The target was a TNase-like domain-containing protein from Oscillatoriales, possibly a single domain of a larger chain. Its binding site lay along one face of a helix and the neighboring loops, and its partner was a 64-residue, three-helix minibinder.

Target sequence: MVLVPVKVHSIVDGDTIKIIHRKGVINSRCRWIDCPEKGTKWGEEAKKYLEDLIFSNKELFFIEEYGADKYGRLLADWFIGSRELNIQVEMIRQGLAWDLLPLVRYNLPKRGILLCCDILMAQYEAYQQNLGIWGDKDFVLPGVRRMF

Starting binder: MTKEEKELERLAEVLKKFSEKLKKAPDENKEKIPDGFMDILQKNFTDFGKIGEEFEKLIDEFFN

The predicted pose of the binder on its target:
């Protein structure tokens, strides 16, 4: 709903960070994407890319909150420069994440629908260019099916 | 180019056109998006087949 500036405490992995929020240091989970597991080649690449992106722009990190997930983490969209750069789309564009878009969402606002579109388009482009995980023949996407 | 690759390319183009139309649409149009639209959109990227034409019709009906 409201885009707010926050300070990032530390990076947990490519889709999870610790932020300094009103009630202390909490975990935030990036909405609608998944990254390779920490400790794997691509998990460390995703973490490093996210670290460089956030900490090169540390006064420009913003979130839009979407409540807690089932593990109690703050589900949010992450941005650099207000709405200039959506971080989940950027991670997808680099082939360092894949989509976990909701299968059924009837009442998404326009911006939410556009974000779904941006994620899918960025993923297709990364796949076409063999970027990141899409260029690694040994990488196996978690789950039963590939998303494209 | 494989049949699957051609279908994926077509779906990406349809998605791009949809996104461009949605950006220009009044905010009130987003409140009328049919139930299951996002489900259909994601299916077109995960289950290649003949459903692309149905998706294009749904997009046209939404904006016309």
């Amino acid at each position: 709903m409201v885009l707010v500036p926050v300070k990032v405490h530390s990076i947990v992995d490519g889709d999870t960070i610790k932020i300094i929020h009103r009630k202390g240091v909490i975990n935030s989970r990036c909405r609608w994407i998944d990254c390779p597991e920490k400790g794997t080649k691509w998990g460390e690449e995703a973490k490093k890319y996210l670290e460089d992106l956030i900490f090169s722009n540390k006064e420009l990190f913003f979130i839009e909150e979407y409540g807690a997930d089932k593990y109690g983490r703050l589900l949010a969209d992450w941005f650099i420069g207000s709405r200039e750069l959506n971080i989940q789309v950027e991670m997808i564009r680099q082939g360092l994440a894949w989509d976990l878009l909701p299968l059924v969402r009837y009442n998404l606002p326009k911006r939410g629908i556009l974000l779904c579109c941006d994620i899918l388009m960025a993923q297709y482009e990364a796949y076409q260019q063999n970027l990141g995980i899409w260029g690694d023949k040994d990488f196996v996407l978690p789950g039963v099916r590939r998303m494209f | 180019m494989t049949k699957e690759e051609k279908e994926l390319e077509r779906l990406a183009e349809v998605l791009k056109k949809f996104s461009e139309k949605l950006k220009k649409a009044p905010d009130e149009n987003k409140e009328k998006i049919p139930d299951g639209f996002m489900d259909i959109l994601q299916k077109n990227f995960t289950d290649f087949g003949k459903i692309g034409e149905e998706f294009e019709k749904l997009i046209d009906e939404f904006f016309n």

The target helix presented K110 at one end, I113, L114, C116, C117, L120 and M121 along the middle, and Y124, E125, Y127 and Q128 at the other end. Residues numbered above 100 belong to the target throughout, and all others to the binder. Every structure and effect on binding was computed rather than measured. Each step made one mutation in the reference, meaning the best design so far, initially the starting binder.

## Step 1: L22D

L22, in binder helix 1, lay against target K110, I113 and L114, with a backbone hydrogen bond to K110. According to the model, L22D likely diminished binding. The variant could not be placed reliably, perhaps because a charged aspartate suited this hydrophobic patch poorly.

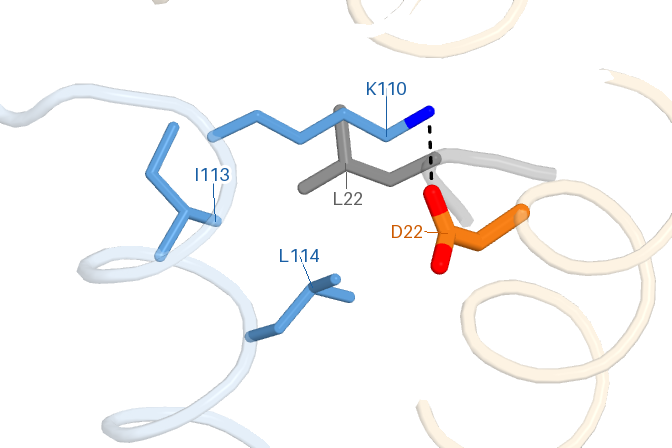
L22D is shown with the old side chain in gray, the new one in orange, and target K110, I113 and L114 in blue. Each close-up shows one of several predicted models, with close polar atoms joined by dashes; the text goes by what most predictions agree on, which may be fewer bonds.

## Step 2: D35E

D35, in binder helix 2, only grazed target Y106. When D35E was introduced, the predicted complex was about as tight as before. Glutamate also just brushed Y106, so its extra length apparently added nothing.

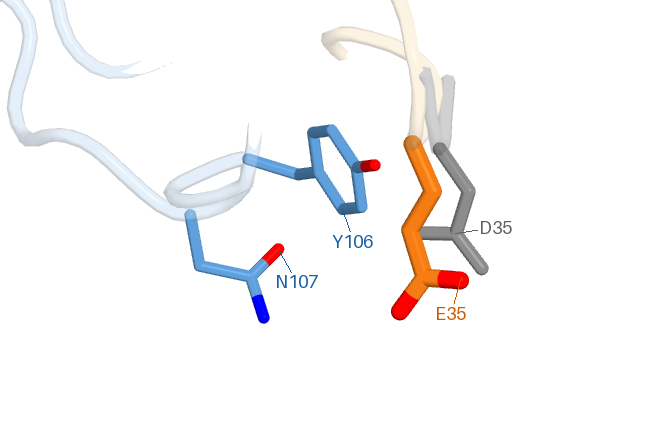
D35E is shown with target Y106 and N107.

## Step 3: K23E

K23, in helix 1, touched target L114 and hydrogen-bonded to K110 through its backbone. K23E left predicted affinity essentially unchanged. Both contacts survived the charge reversal, suggesting that neither depended on the charged tip.

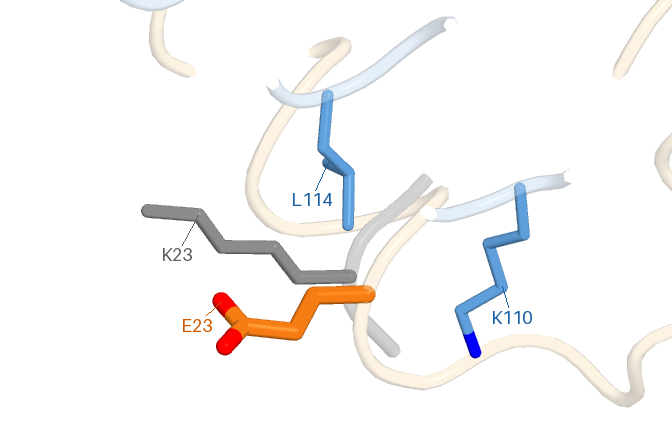
K23E is shown with target K110 and L114.

## Step 4: A25L

A25, in the loop after helix 1, made a backbone hydrogen bond to target K110. By the model's account, A25L likely had no real effect on binding. Leucine kept that bond and added no contact, so the main chain seemed to do the work here.

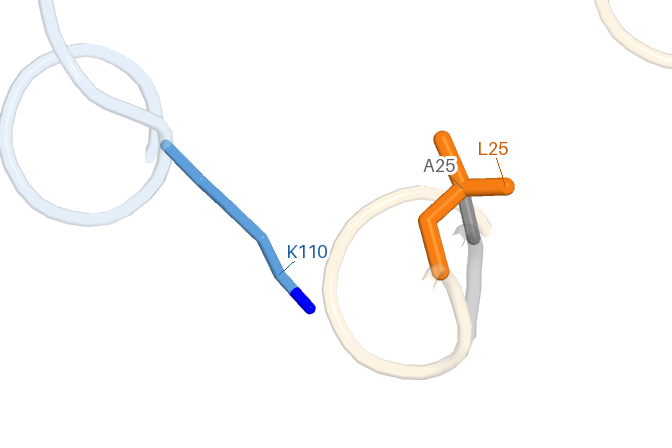
A25L is shown with target K110.

## Step 5: A12K

A12, in helix 1, rested against target Y124. With A12K, the complex was predicted to be far tighter, and this variant became the reference.

Lysine packed against M121, Y124 and E125, formed a salt bridge with E125 and hydrogen-bonded to Q128. Its long hydrocarbon stem probably covered surface that alanine could not reach, while delivering a positive charge to polar partners. The binder also shifted: E9 gained a hydrogen bond to Q128, and L11 and L15 met Y124, while K16 left M121, M38 left C116 and F45 left L120.

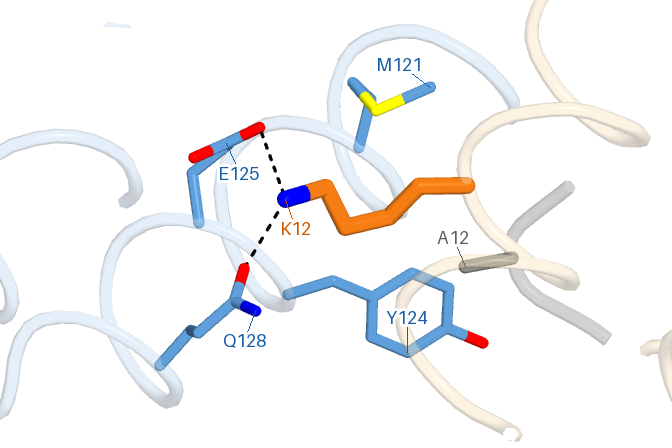
A12K is shown with target M121, Y124, E125 and Q128.

## Step 6: L11M

L11, in helix 1, now leaned on target Y124. L11M sharply lowered predicted affinity. Methionine still touched Y124, but binder F37 lost C116 and C117, while M38 reached C116 and Q42 bonded to the L101 backbone. The longer, more flexible side chain may have disturbed how helix 2 sat, since its own contact did not explain the loss.

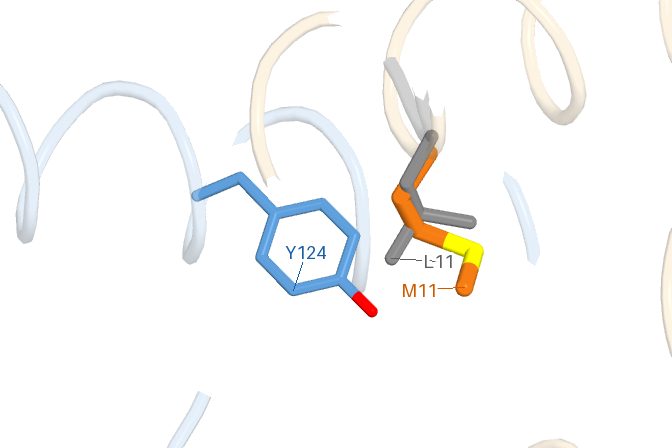
L11M is shown with target Y124.

## Step 7: L22Q

Binder L22 still contacted target K110, I113 and L114. The model indicated that L22Q likely diminished binding greatly, and no dependable bound arrangement emerged. Neutral glutamine and charged aspartate had both fared badly, which pointed to lost hydrophobic packing as the shared cause.

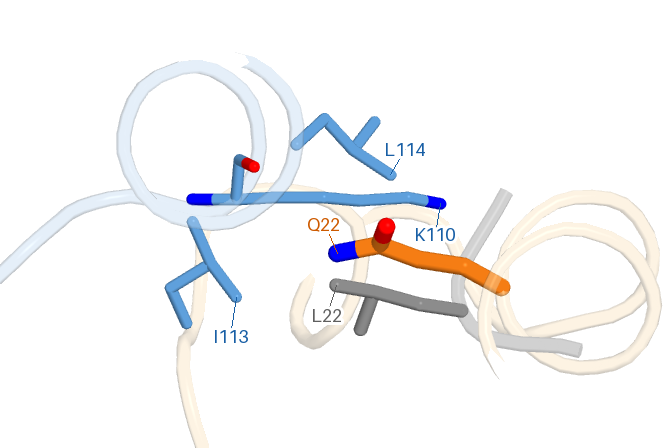
L22Q is shown laid onto the earlier design's pose, with target K110, I113 and L114.

## Step 8: K12Y

Binder K12 lay along target M121, Y124 and E125, pairing with the charge of E125 and bonding to Q128. Once K12Y was introduced, the modelled complex was far weaker.

Tyrosine kept the packing partners and hydrogen-bonded to E125, but lacked the salt bridge and the Q128 bond. The binder shifted, gaining some contacts but losing those that E9, L11 and L15 had acquired in step 5. Bulk apparently could not replace a flexible, positively charged side chain.

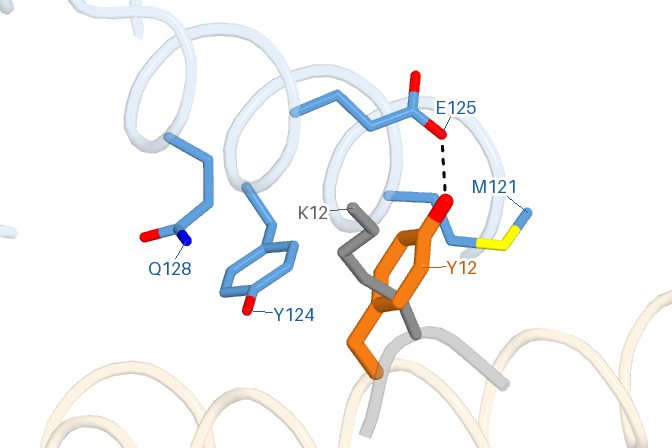
K12Y is shown with target M121, Y124, E125 and Q128.

## Step 9: E9Y

E9, in helix 1, hydrogen-bonded to target Q128. E9Y cut computed affinity by a large margin. Tyrosine found no lasting partner on the target. The missing bond may have contributed, though the contacts did not fully explain so large a drop.

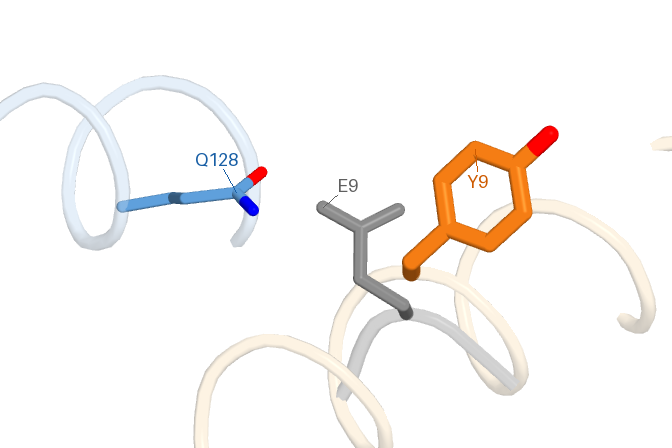
E9Y is shown with target Q128.

## Step 10: K30I

K30, in helix 2, had touched target P109 and K110 at the start but held no stable contact in the reference. From the model's prediction, K30I likely enhanced binding, and it was carried forward alongside A12K.

Isoleucine packed against K110, and binder E4 gained a hydrogen bond to Y127. A nonpolar side chain could plausibly rest on the stem of K110 without bringing two positive charges together.

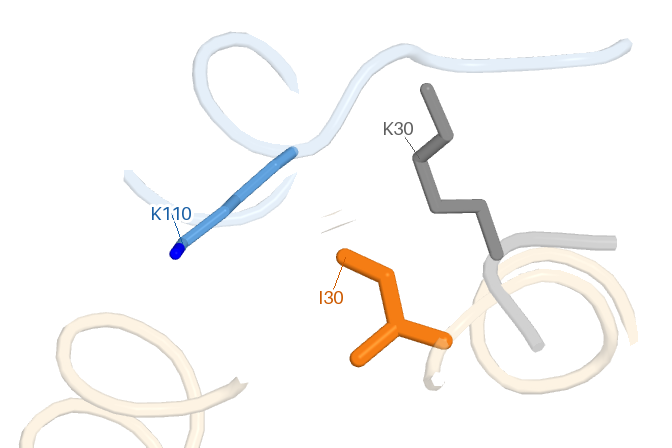
K30I is shown with target K110.

## Step 11: L41F

L41, in helix 2, touched target L101 and made a backbone hydrogen bond to R146. With L41F in place, the predicted complex was weaker. Phenylalanine traded both contacts for L120. Binder F45 reached R146, but P34 left I113 and Q42 lost its bond to the L103 backbone, suggesting that the bulky ring unsettled helix 2.

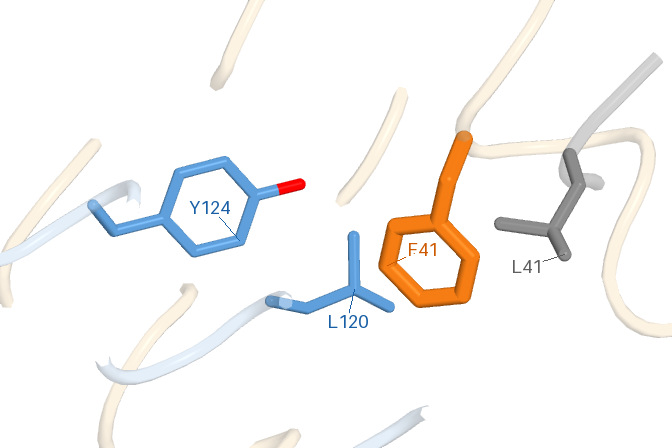
L41F is shown with target L120 and Y124, the old binder laid onto the new pose.

## Step 12: D35E

In the current reference, binder D35 formed a salt bridge with target R105. D35E kept expected affinity about the same. Glutamate preserved the bridge and added packing against R105, so either acid seemed adequate.

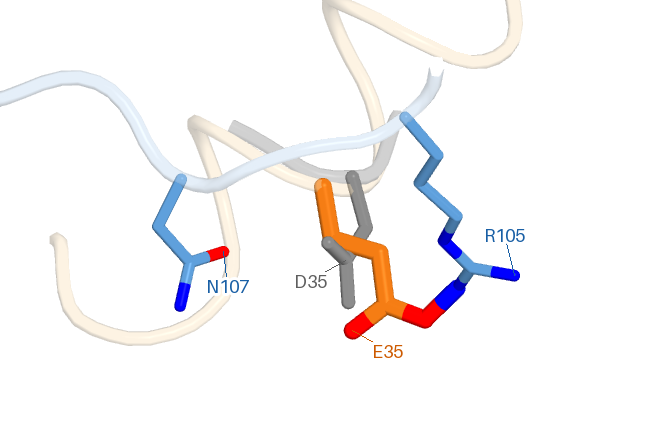
D35E is shown with target R105 and N107.

## Step 13: F18Q

F18, in helix 1, covered target I113 and C117. The model suggested that F18Q likely diminished binding severely. It gave no trustworthy placement for the variant. As at position 22, a polar side chain probably could not stand in for a hydrophobic one on this stretch of the target helix.

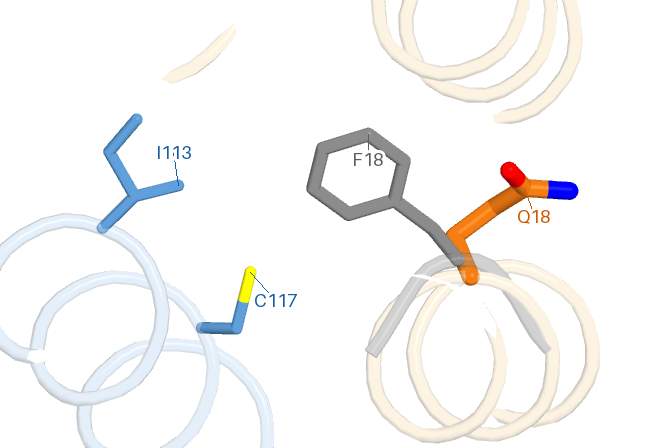
F18Q is shown with target I113 and C117.

## Step 14: P34S

P34, in helix 2, sat against target I113. When P34S was introduced, the predicted complex was tighter, making A12K/K30I/P34S the reference.

Serine kept I113, packed against L108 and hydrogen-bonded to the L108 backbone. Proline has no hydrogen bond donor, so this new link to the target loop was a likely reason. Elsewhere, I30 reached P109 and M38 reached V104, while L15 left C117. K12 lost packing against M121 and E125 but recovered its E125 salt bridge, which had lapsed in the preceding reference.

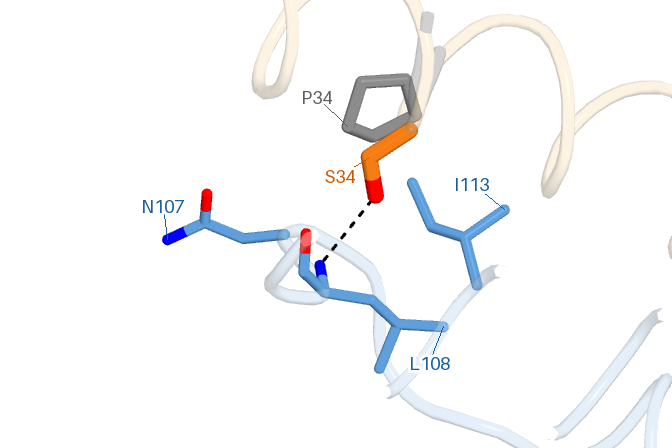
P34S is shown with target N107, L108 and I113.

## Step 15: L8I

L8, in helix 1, nestled against target Y124, Y127 and Q128. As modelled, L8I likely made no real difference to binding. Isoleucine kept the same partners, suggesting that this surface accepted either branched shape.

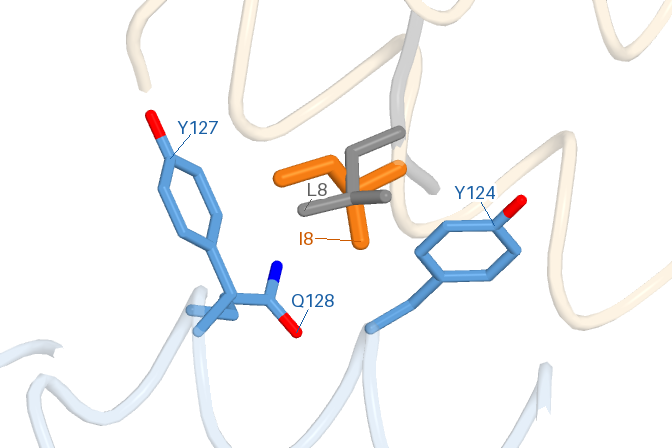
L8I is shown with target Y124, Y127 and Q128.

## Step 16: L41I

Binder L41 now contacted only target L101. With L41I, the computed complex was about equally tight. Isoleucine reached L120, as phenylalanine had, but also retained L101. A side chain of leucine's size apparently fitted, while touching L120 brought no evident benefit.

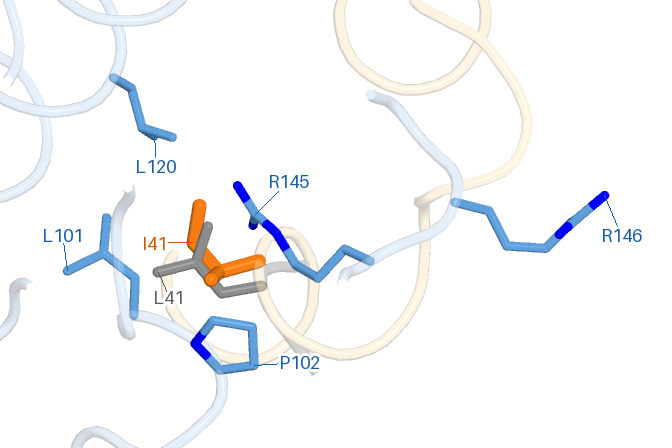
L41I is shown with target L101, P102, L120, R145 and R146.

## Step 17: K12R

Binder K12 touched target Y124, bridged to E125 and bonded to Q128. K12R held predicted affinity roughly level. Arginine preserved these interactions and added packing against E125, consistent with a preference for a long, positive side chain. E9 lost its Q128 bond without evident cost, so that bond alone was unlikely to explain step 9.

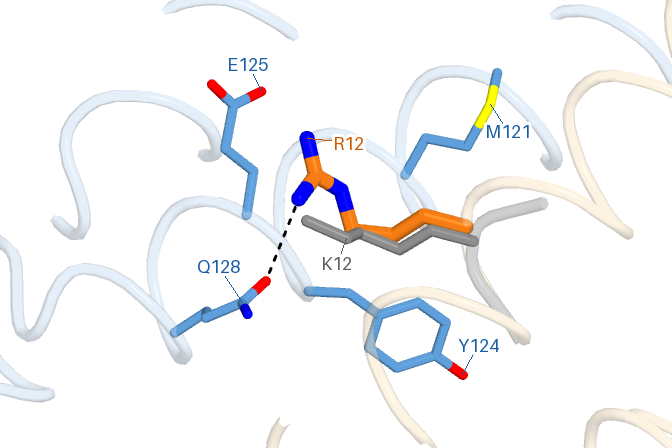
K12R is shown with target M121, Y124, E125 and Q128.

## Step 18: I30V

Binder I30 rested on target P109 and K110. Going by the model, I30V likely left binding much as it was. Valine retained only K110. Binder D27 gained a salt bridge with K110 and I51 met M147, while M38 and D39 lost Y106. These changes may have offset one another.

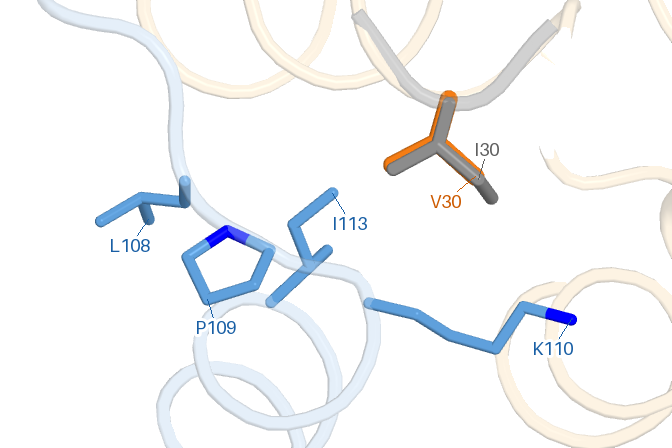
I30V is shown with target L108, P109, K110 and I113.

## Step 19: F45M

F45, in the loop after helix 2, only skimmed target M147. When F45M was introduced, the complex was predicted to be about as tight as the reference. Methionine merely grazed R146, while N44 gained contact with P102 and Q42 lost its bond to the P102 backbone. Position 45 appeared peripheral in this pose.

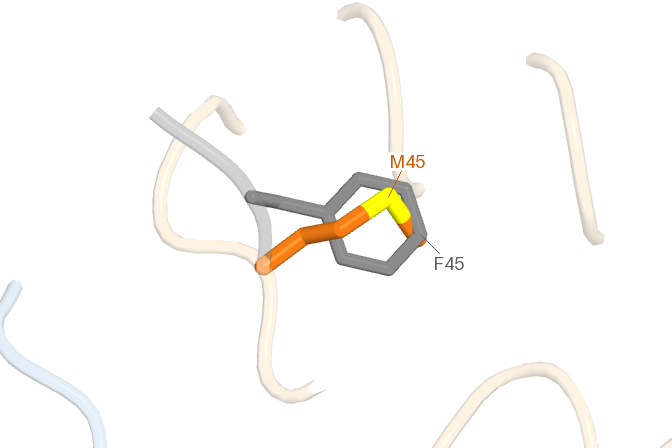
F45M is shown with no target residue close enough to be drawn.

## What the target wanted

The best design overall was A12K/K30I/P34S. It had a confidently modelled interface and was predicted to bind far better than the starting binder.

Final binder: MTKEEKELERLKEVLKKFSEKLKKAPDENIEKISDGFMDILQKNFTDFGKIGEEFEKLIDEFFN

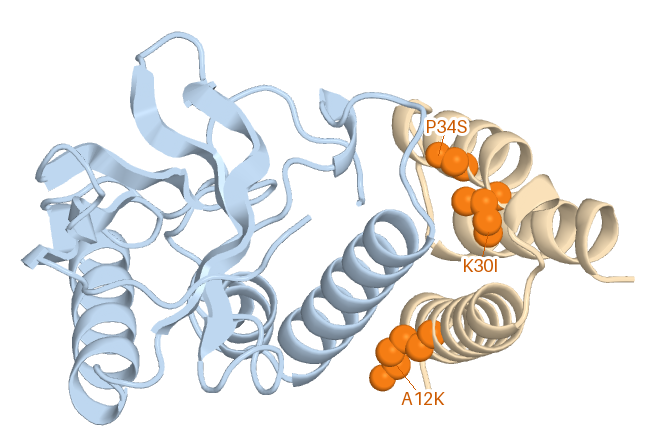
The whole final complex is shown with the target in pale blue, the binder in pale orange, and side chains that differ from the start as orange spheres.

The predictions favored hydrophobic cover along the target helix. Binder F18 and L22 supplied it around target I113, L114 and C117, and L11 at Y124. L15, F37 and F48 extended this surface, although they were never varied. Positions 8 and 41 accepted either leucine or isoleucine.

At the polar end of that helix, the predictions favored lysine or arginine at position 12, reaching target E125 and Q128, and glutamate over tyrosine at position 9. At the opposite end, they favored isoleucine or valine at position 30 against K110, and serine at position 34, where it could bond to the L108 backbone. The mutations tried at positions 23, 25, 35 and 45 mattered little.

The choices to avoid, as far as the predictions went, were polar residues at positions 18 and 22, alanine or tyrosine at 12, tyrosine at 9, methionine at 11 and phenylalanine at 41.